The starting design was a 67-residue minibinder that lay with its first and third helices against an Actinomycetota protein of the nuclear transport factor 2 family.

Target sequence: MPEPHPFRRAAESKDLELLRETLREDVVLHSPILFRGFEDRDVVAAVLTHVIAVFEDFRYLDEVVDGSTVVLRFKAMVGDRELEGIDLLELDADGKVAELTVFMRPLSAVNRFNERMIERFQASPPTAASPL

Starting binder: SEKEKEKKRKERIIRILEQLLKYFVGESGAEIRKELREILDALKNGEVSVDEAIDRMIFALYLYQNQ

The predicted pose of the binder on its target:
């Protein structure tokens, strides 16, 4: 079996520095929730960091590679609901992720995921070095 | 250098915020434009870190989409 793509390894191990390193500087993330996608390695890495924190028992089940395209199927828990999804990666010539598209089901789990993302921001509002 | 890398990060995030401000137009975009403008001004003025600006931007987008 070939070794898992570094993005897969980083996401499964929750190694956020490695995860960031797999992304091209101008990577684009197409979220399953938001109308507009996210761009930029630092922005995308931050989104993924929040996602990893919300997902419980996250694991990839399948990896399919066709040239520069990698498809990773995953499952996770969000509270008491199981979520299933696909990360569609398009790689550049250096093997960095240039584009990531995320698909998820079922709708009720996706809604719970979105609620948990919002709760995360409300419970820990972003602050500079001093909260004032 | 680390200082030059951070300056480049800041410049990229400023550009992204400016692009988002152009994307959200008209009366329907008024609330998110206000929040994005506040983030942009705070970042330019050194009142928030790049990482804090990123998190605020992500949160603003999530709130907007859930209305």
């Amino acid at each position: 079996m070939p070794e898992p793509h570094p993005f897969r390894r980083a996401a499964e191990s929750k190694d956020l520095e490695l995860l960031r390193e797999t992304l091209r500087e101008d990577v684009v993330l197409h979220s399953p929730i938001l109308f507009r996608g996210f761009e930029d390695r630092d922005v995308v890495a931050a989104v993924l960091t929040h996602v990893i924190a919300v997902f419980e028992d996250f694991r990839y089940l399948d990896e399919v590679v066709d040239g520069s395209t990698v498809v990773l199927r995953f499952k996770a828990m969000v509270g008491d609901r199981e979520l299933e999804g696909i990360d569609l990666l398009e790689l550049d010539a250096d093997g960095k992720v240039a584009e990531l598209t995320v698909f998820m089901r079922p709708l009720s789990a996706v809604n719970r995921f979105n609620e948990r993302m919002i709760e995360r921001f409300q419970a820990s509002p972003p602050t500079a070095a001093s909260p004032l | 250098s680390e200082k030059e890398k951070e300056k480049k990060r800041k410049e990229r995030i400023i550009r992204i915020l400016e692009q988002l401000l152009k994307y959200f137009v008209g009366e329907s975009g008024a609330e998110i434009r206000k929040e994005l403008r506040e983030i942009l001004d705070a970042l330019k003025n050194g009142e928030v870190s790049v990482d804090e600006a990123i998190d605020r931007m992500i949160f603003a987008l999530y709130l907007y989409q859930n209305q």

On the binder's first helix, Arg9 and Arg12 formed salt bridges with an acidic patch made of the target's Glu25, Asp40 and Asp42. On its third helix, Ile58, Leu61 and Tyr62 covered a hydrophobic surface that included the target's Leu34, Phe38, Val47 and Phe121. All structures and binding effects here were predicted by generating and evaluating model interfaces, and none was measured. Each mutant was compared with the parent, meaning the best design up to that point.

## Mutant 1: positions 12, 19 and 52

The binder's arginine 12 went to asparagine, glutamine 19 to phenylalanine and glutamate 52 to aspartate. Arg12 had paired with the target's acidic patch, Gln19 had grazed Glu39, and Glu52 had rested on Ala128. Predicted binding was greatly reduced. Phe19 met the target's Arg36 and Asp52 its Pro126, but short, neutral Asn12 only brushed Asp40. The lost salt bridges were the likeliest cause, though that replacement was not tried alone.

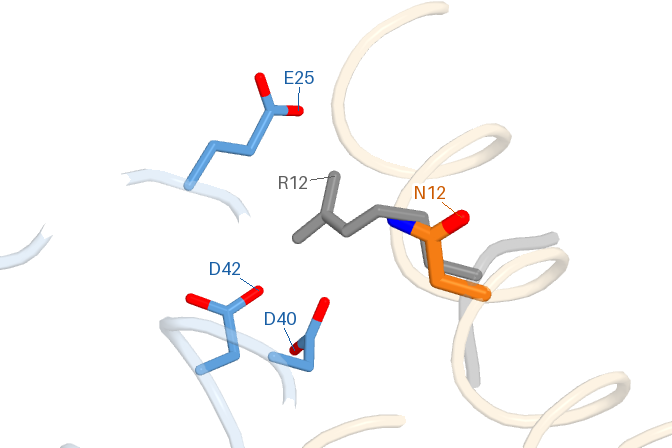
Arginine 12 to asparagine, with the old side chain gray, the new one orange and the target's Glu25, Asp40 and Asp42 blue. Each close-up shows one of several predicted models, with close polar atoms joined by dashes; some don't hold up in repeat predictions, and the text doesn't count them.

## Mutant 2: positions 19, 58 and 65

Glutamine 19 became lysine, isoleucine 58 leucine and glutamine 65 asparagine. Ile58 had sat among the target's Phe38, Ala46, Val47 and Phe121, and Gln65 against Ile33 and Leu34. Predicted binding was essentially unchanged. Leu58 kept the same neighbors, Lys19 formed a salt bridge with the target's Glu39, and Asn65 touched only Leu34. Small gains and losses may have canceled.

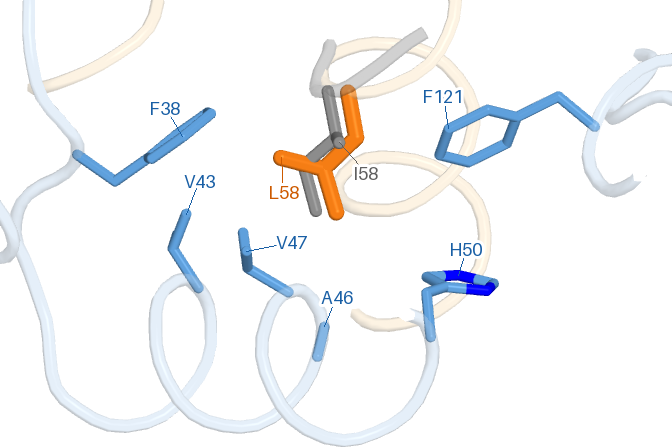
Isoleucine 58 to leucine, near the target's Phe38, Ala46, Val47 and Phe121.

## Mutant 3: position 15

Arginine 15, on the first helix with no lasting target contact, was changed to lysine. The prediction stayed level. Lysine kept the charge and likewise found no steady partner.

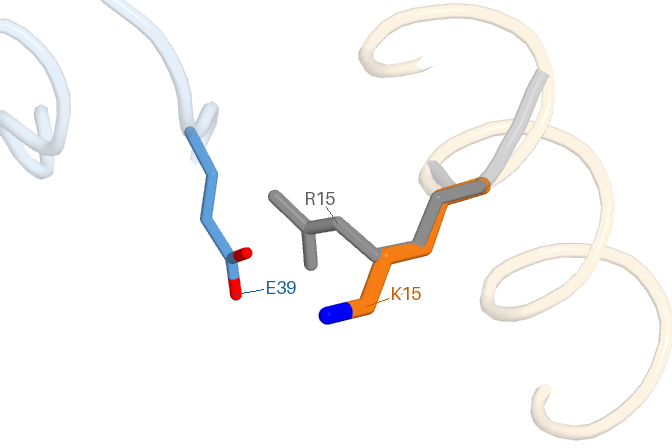
Arginine 15 to lysine, with the target's Glu39.

## Mutant 4: position 62

This mutant took tyrosine 62 to methionine, removing a ring that lay against the target's Leu34, Phe38 and Met117. It came out about even in the prediction. Met62 touched Met117 and Phe121, so a flexible hydrophobic chain apparently offered comparable packing in this parent.

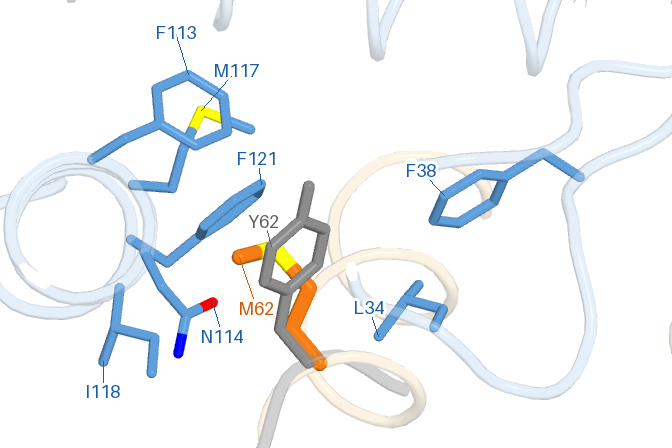
Tyrosine 62 to methionine, among the target's Leu34, Phe38, Met117 and Phe121.

## Mutant 5: position 55

Aspartate 55, on the third helix and hydrogen bonded to the target's His50, became glutamate. Predicted affinity was higher, and this mutant became the parent. Glu55 kept the bond and also leaned on His50, probably thanks to its extra methylene. Farther off, the binder's Phe24 and Gln65 gained contact with the target's Arg36, suggesting that the whole binder had settled differently.

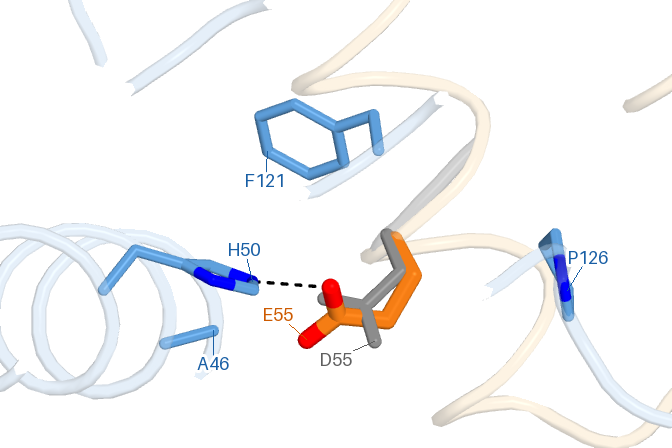
Aspartate 55 to glutamate, beside the target's His50.

## Mutant 6: position 24

Phenylalanine 24, a loop residue resting on the target's Arg36, was changed to tyrosine. Predicted binding held steady. Tyr24 only skimmed Arg36, and the binder's Gln65 lost its hold there too, with no evident cost.

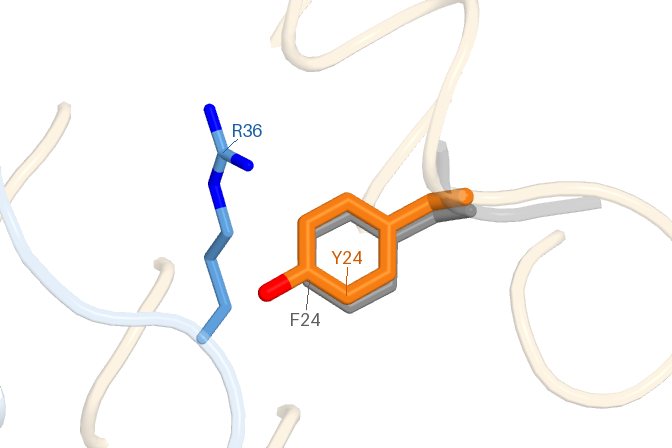
Phenylalanine 24 to tyrosine, with the target's Arg36.

## Mutant 7: position 65

Glutamine 65 to asparagine was now tried alone. In this parent, Gln65 touched the target's Leu34 and Arg36 and hydrogen bonded to the Arg36 backbone. The mutant was less likely to bind, by the model. Asn65 lay against Ile33 and Leu34, apparently too short to make the bond. The starting design had lacked that bond, which may explain why mutant 2 tolerated the same replacement.

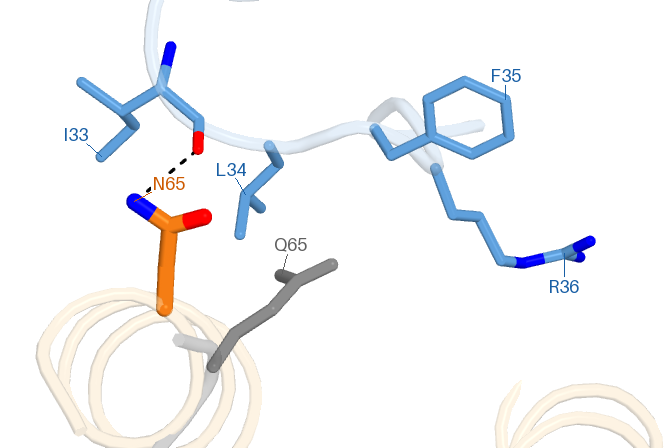
Glutamine 65 to asparagine, along the target's Ile33, Leu34 and Arg36.

## Mutant 8: position 59

Phenylalanine 59, which lay against the target's Phe121 and Gln122, went to tyrosine. Predicted affinity was about the same. The ring kept both neighbors, and the added hydroxyl found no partner.

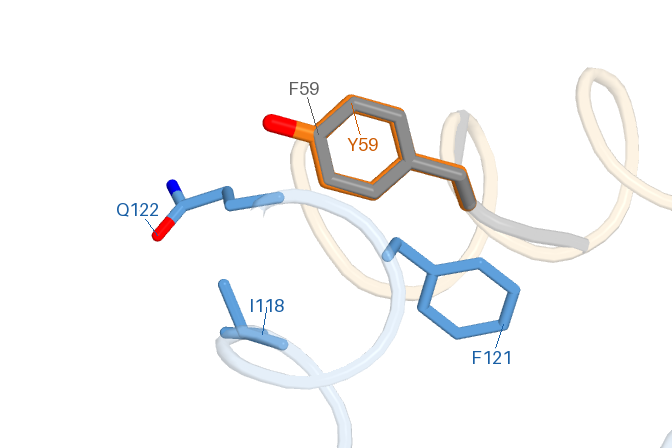
Phenylalanine 59 to tyrosine, near the target's Phe121 and Gln122.

## Mutant 9: position 52

Glutamate 52 became glutamine. It had touched Pro126 and Ala128 in the target's tail and hydrogen bonded to the Ala128 backbone. Predicted binding was unchanged. Gln52 merely brushed Thr127, implying that the tail contacts counted for little.

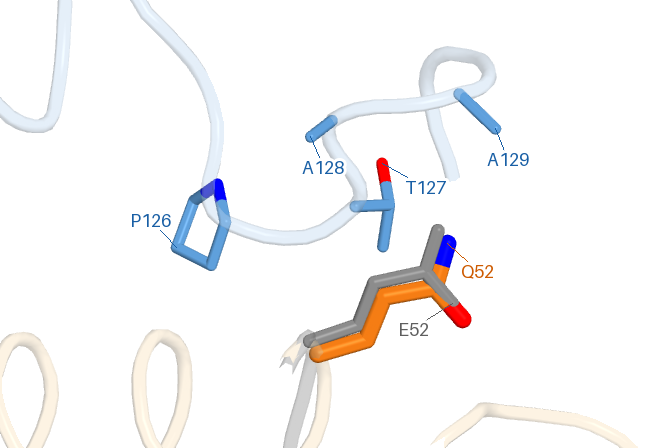
Glutamate 52 to glutamine, with the target's Pro126, Thr127 and Ala128.

## Mutant 10: position 46

Glycine 46, in a binder loop without steady target contact, was changed to leucine. The prediction hardly moved. The new side chain also failed to engage the target.

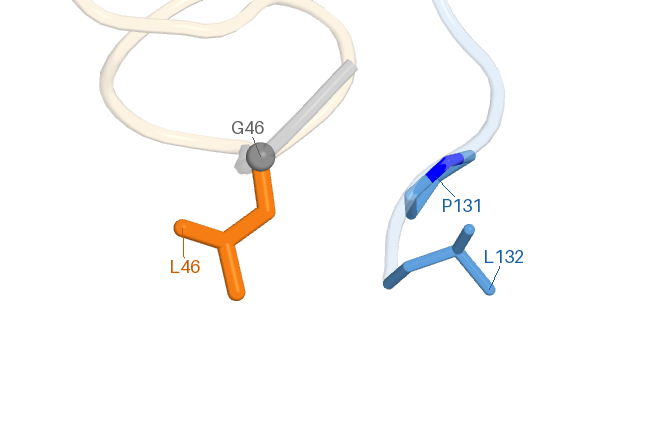
Glycine 46 to leucine, with the target's Pro131 and Leu132.

## Mutant 11: positions 8, 20 and 24

Lysine 8 went to histidine, leucine 20 to asparagine and phenylalanine 24 to tyrosine. Lys8 had no regular partner, while the other two rested on the target's Arg36. The mutant came out ahead in the prediction, and all three replacements were carried forward.

His8 hydrogen bonded to the target's Glu25 and Asn20 to Arg36, which Tyr24 only grazed. The binder's Tyr62 also gained a hydrogen bond to Asn114. Since Tyr24 alone had been neutral, the new polar contacts plausibly drove the gain, but their shares could not be separated.

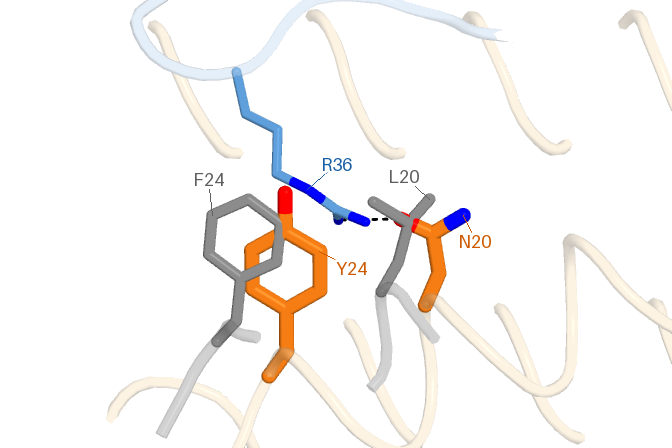
Leucine 20 to asparagine and phenylalanine 24 to tyrosine, around the target's Arg36.

## Mutant 12: positions 23, 54 and 65

Tyrosine 23 and isoleucine 54 each went to asparagine, and glutamine 65 to glutamate. Tyr23 had touched the target's Arg36, Ile54 had covered Asp42 and Val43, and Gln65 had bonded to the backbone of Phe35 and Arg36. Predicted affinity was lower.

Both asparagines made hydrogen bonds, but Glu65 lost its backbone bonds, perhaps because a carboxylate cannot donate as an amide does. The binder's Ile58 and Leu61 also left the target's Phe38. No one replacement could be blamed.

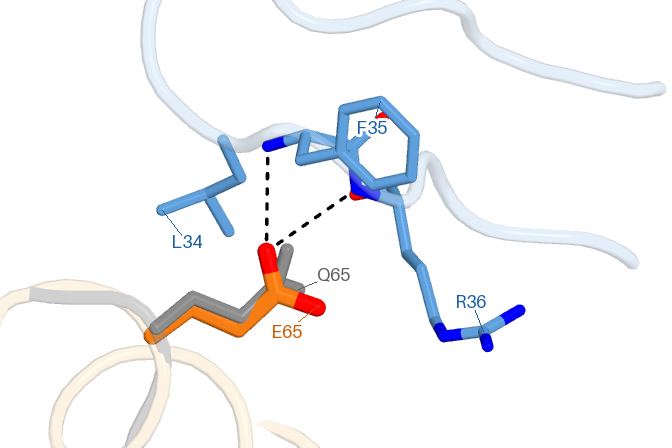
Glutamine 65 to glutamate, along the target's Leu34, Phe35 and Arg36.

## Mutant 13: position 62

Tyrosine 62 to phenylalanine removed just a hydroxyl. Tyr62 had been bonding to the target's Asn114 while touching Leu34, Met117, Ile118 and Phe121. Predicted binding was reduced. Phe62 retained only Met117 and Ile118, so the hydroxyl probably anchored the ring. Methionine had been tolerated here, but in a parent without that bond.

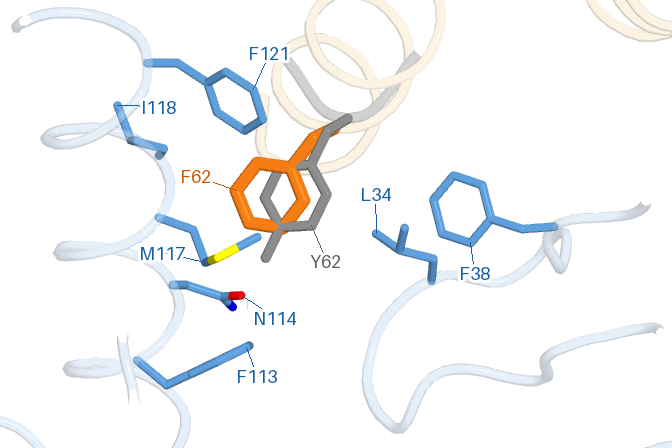
Tyrosine 62 to phenylalanine, near the target's Asn114, Met117 and Ile118.

## Mutant 14: positions 24, 54 and 55

Tyrosine 24 became glutamate, isoleucine 54 phenylalanine and glutamate 55 glutamine. Tyr24 had skimmed the target's Arg36, Ile54 had lain on Asp42 and Val43, and Glu55 had held His50. The mutant was far less likely to bind, by the model.

Glu24 found no steady partner, Gln55 left His50 for Pro126, and Phe54 added contact with Ala46. Meanwhile the binder's Met57 lost the target's Val43, and Ile58 lost Phe38. The bulky ring may have wedged the helix away, although the missing His50 bond could also have mattered.

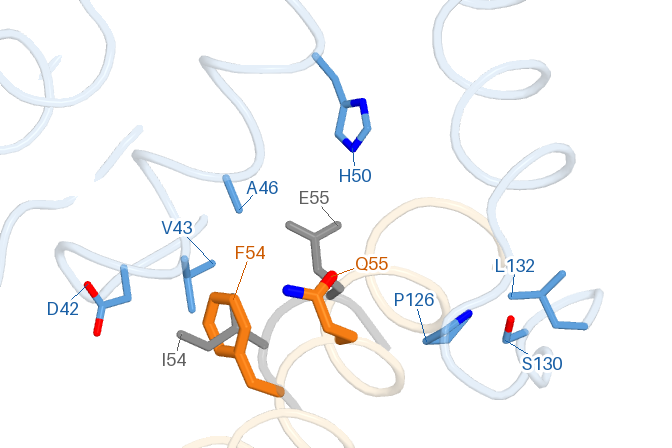
Isoleucine 54 to phenylalanine and glutamate 55 to glutamine, near the target's Val43, Ala46 and His50.

## Mutant 15: position 59

Phenylalanine 59, still against the target's Phe121 and Gln122, was changed to lysine. Predicted binding was improved, making this the new parent. Lys59 lay along Phe121 and hydrogen bonded to its backbone, while the binder's Leu63 gained contact with Phe121 and Gln122. A slender chain with a donor at its tip seemed to suit this edge better than a ring.

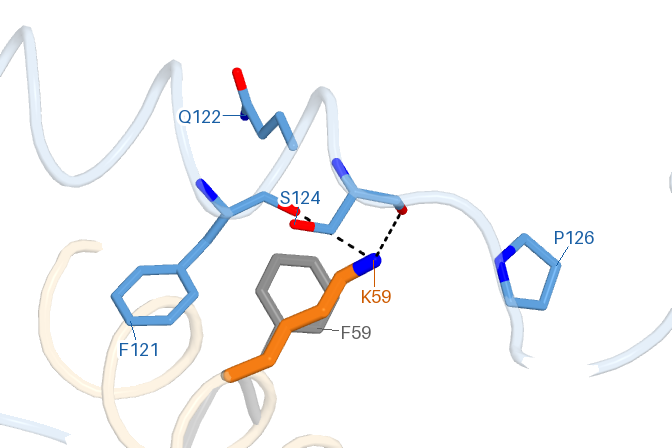
Phenylalanine 59 to lysine, beside the target's Phe121 and Gln122.

## Mutant 16: positions 58, 59 and 62

Isoleucine 58 went to leucine, lysine 59 to glutamate and tyrosine 62 to phenylalanine. All three had touched the target's Phe121, with Lys59 bonding to its backbone and Tyr62 to Asn114. The mutant came out behind in the prediction. Leu58 preserved its packing, but Glu59 and Phe62 made neither hydrogen bond. Phe62 had already been unfavorable alone and was a likely contributor.

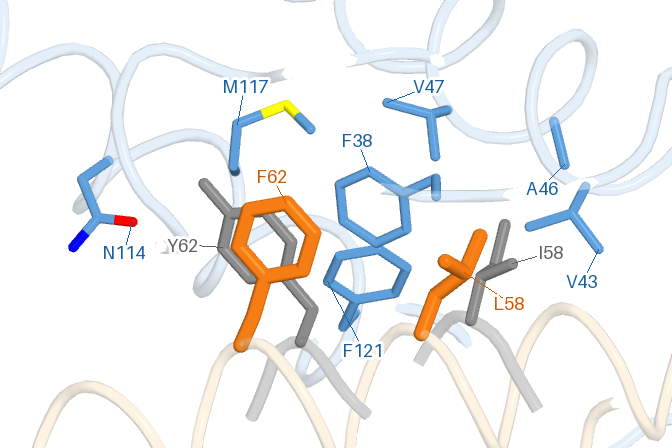
Tyrosine 62 to phenylalanine and isoleucine 58 to leucine, among the target's Phe38, Val47, Asn114 and Phe121.

## Mutant 17: position 62

Next came tyrosine 62 to arginine, at the site touching the target's Leu34, Met117 and Phe121 and bonding to Asn114. Predicted affinity was much lower. Arg62 kept all those contacts, so they did not explain the drop, though the binder's Ile58 shifted from Phe38 to Val43. Burying a charge among hydrophobic residues may have been the cost.

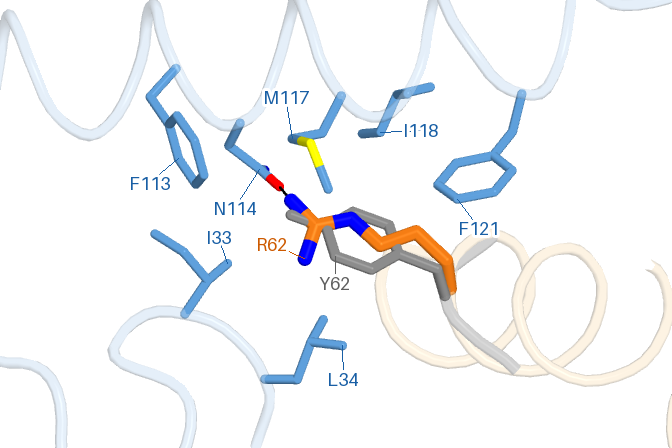
Tyrosine 62 to arginine, among the target's Leu34, Asn114, Met117 and Phe121.

## Mutant 18: position 59

Lysine 59, bonded to the backbone of the target's Phe121, became glutamine. Predicted binding was unchanged. Gln59 reproduced both the bond and the packing, suggesting that hydrogen bond donation mattered more than positive charge.

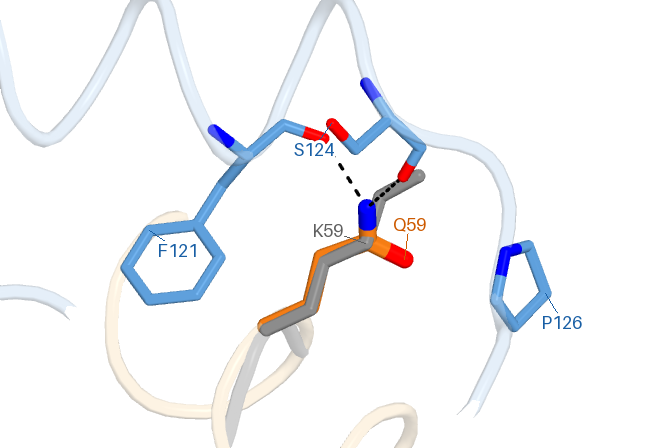
Lysine 59 to glutamine, beside the target's Phe121.

## Mutant 19: position 52

Glutamate 52, now resting on the target's Thr127, was again changed to glutamine. The prediction was level with the parent's. Gln52 made only glancing contact with Thr127, another sign that the tail contributed little.

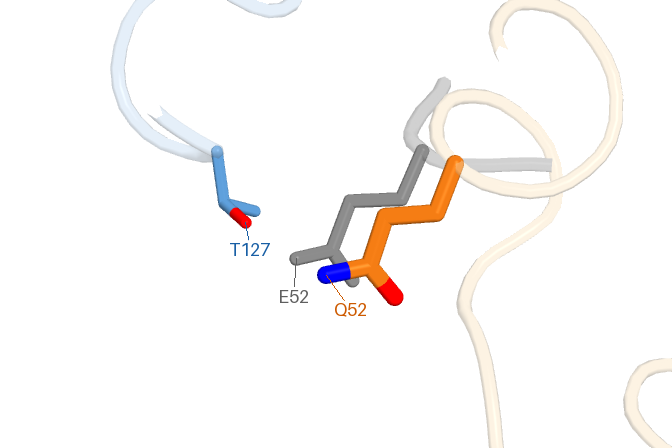
Glutamate 52 to glutamine, with the target's Thr127.

## What this target wants

The best design was mutant 15, which came out far ahead of the start in the prediction and had a confidently modelled interface. It carried lysine 8 to histidine, leucine 20 to asparagine, phenylalanine 24 to tyrosine, aspartate 55 to glutamate and phenylalanine 59 to lysine.

Final binder: SEKEKEKHRKERIIRILEQNLKYYVGESGAEIRKELREILDALKNGEVSVDEAIERMIKALYLYQNQ

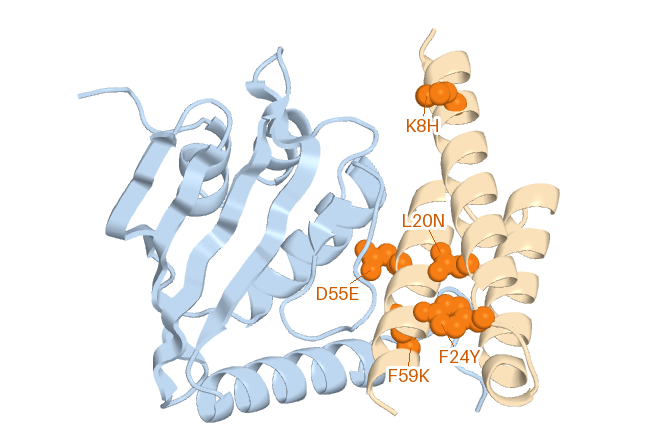
The final complex, with the target pale blue, the binder pale orange and side chains differing from the start as orange spheres.

The predictions favored a hydrophobic center ringed by polar contacts. Binder residues Ile54, Met57, Ile58 and Leu61 covered the surface around the target's Phe38, Val43 and Val47. On the first helix, Arg9 and Arg12 met the acidic patch, while His8 and Asn20, favored as part of a group, bonded to Glu25 and Arg36.

Single replacements gave the clearest preferences: glutamate at binder position 55 for the target's His50, lysine or glutamine at 59 for the Phe121 backbone, tyrosine at 62 for Asn114 and its hydrophobic neighbors, and glutamine at 65 for the loop backbone near Arg36. Positions 15, 24, 46 and 52 tolerated the single replacements tried.

The predictions argued against arginine or phenylalanine at 62, and against shortening residue 65 once it reached that backbone. With less certainty, since these came in combinations, they also disfavored giving up Arg12, placing a bulky or polar residue at 54, and putting a carboxylate at 59 or 65.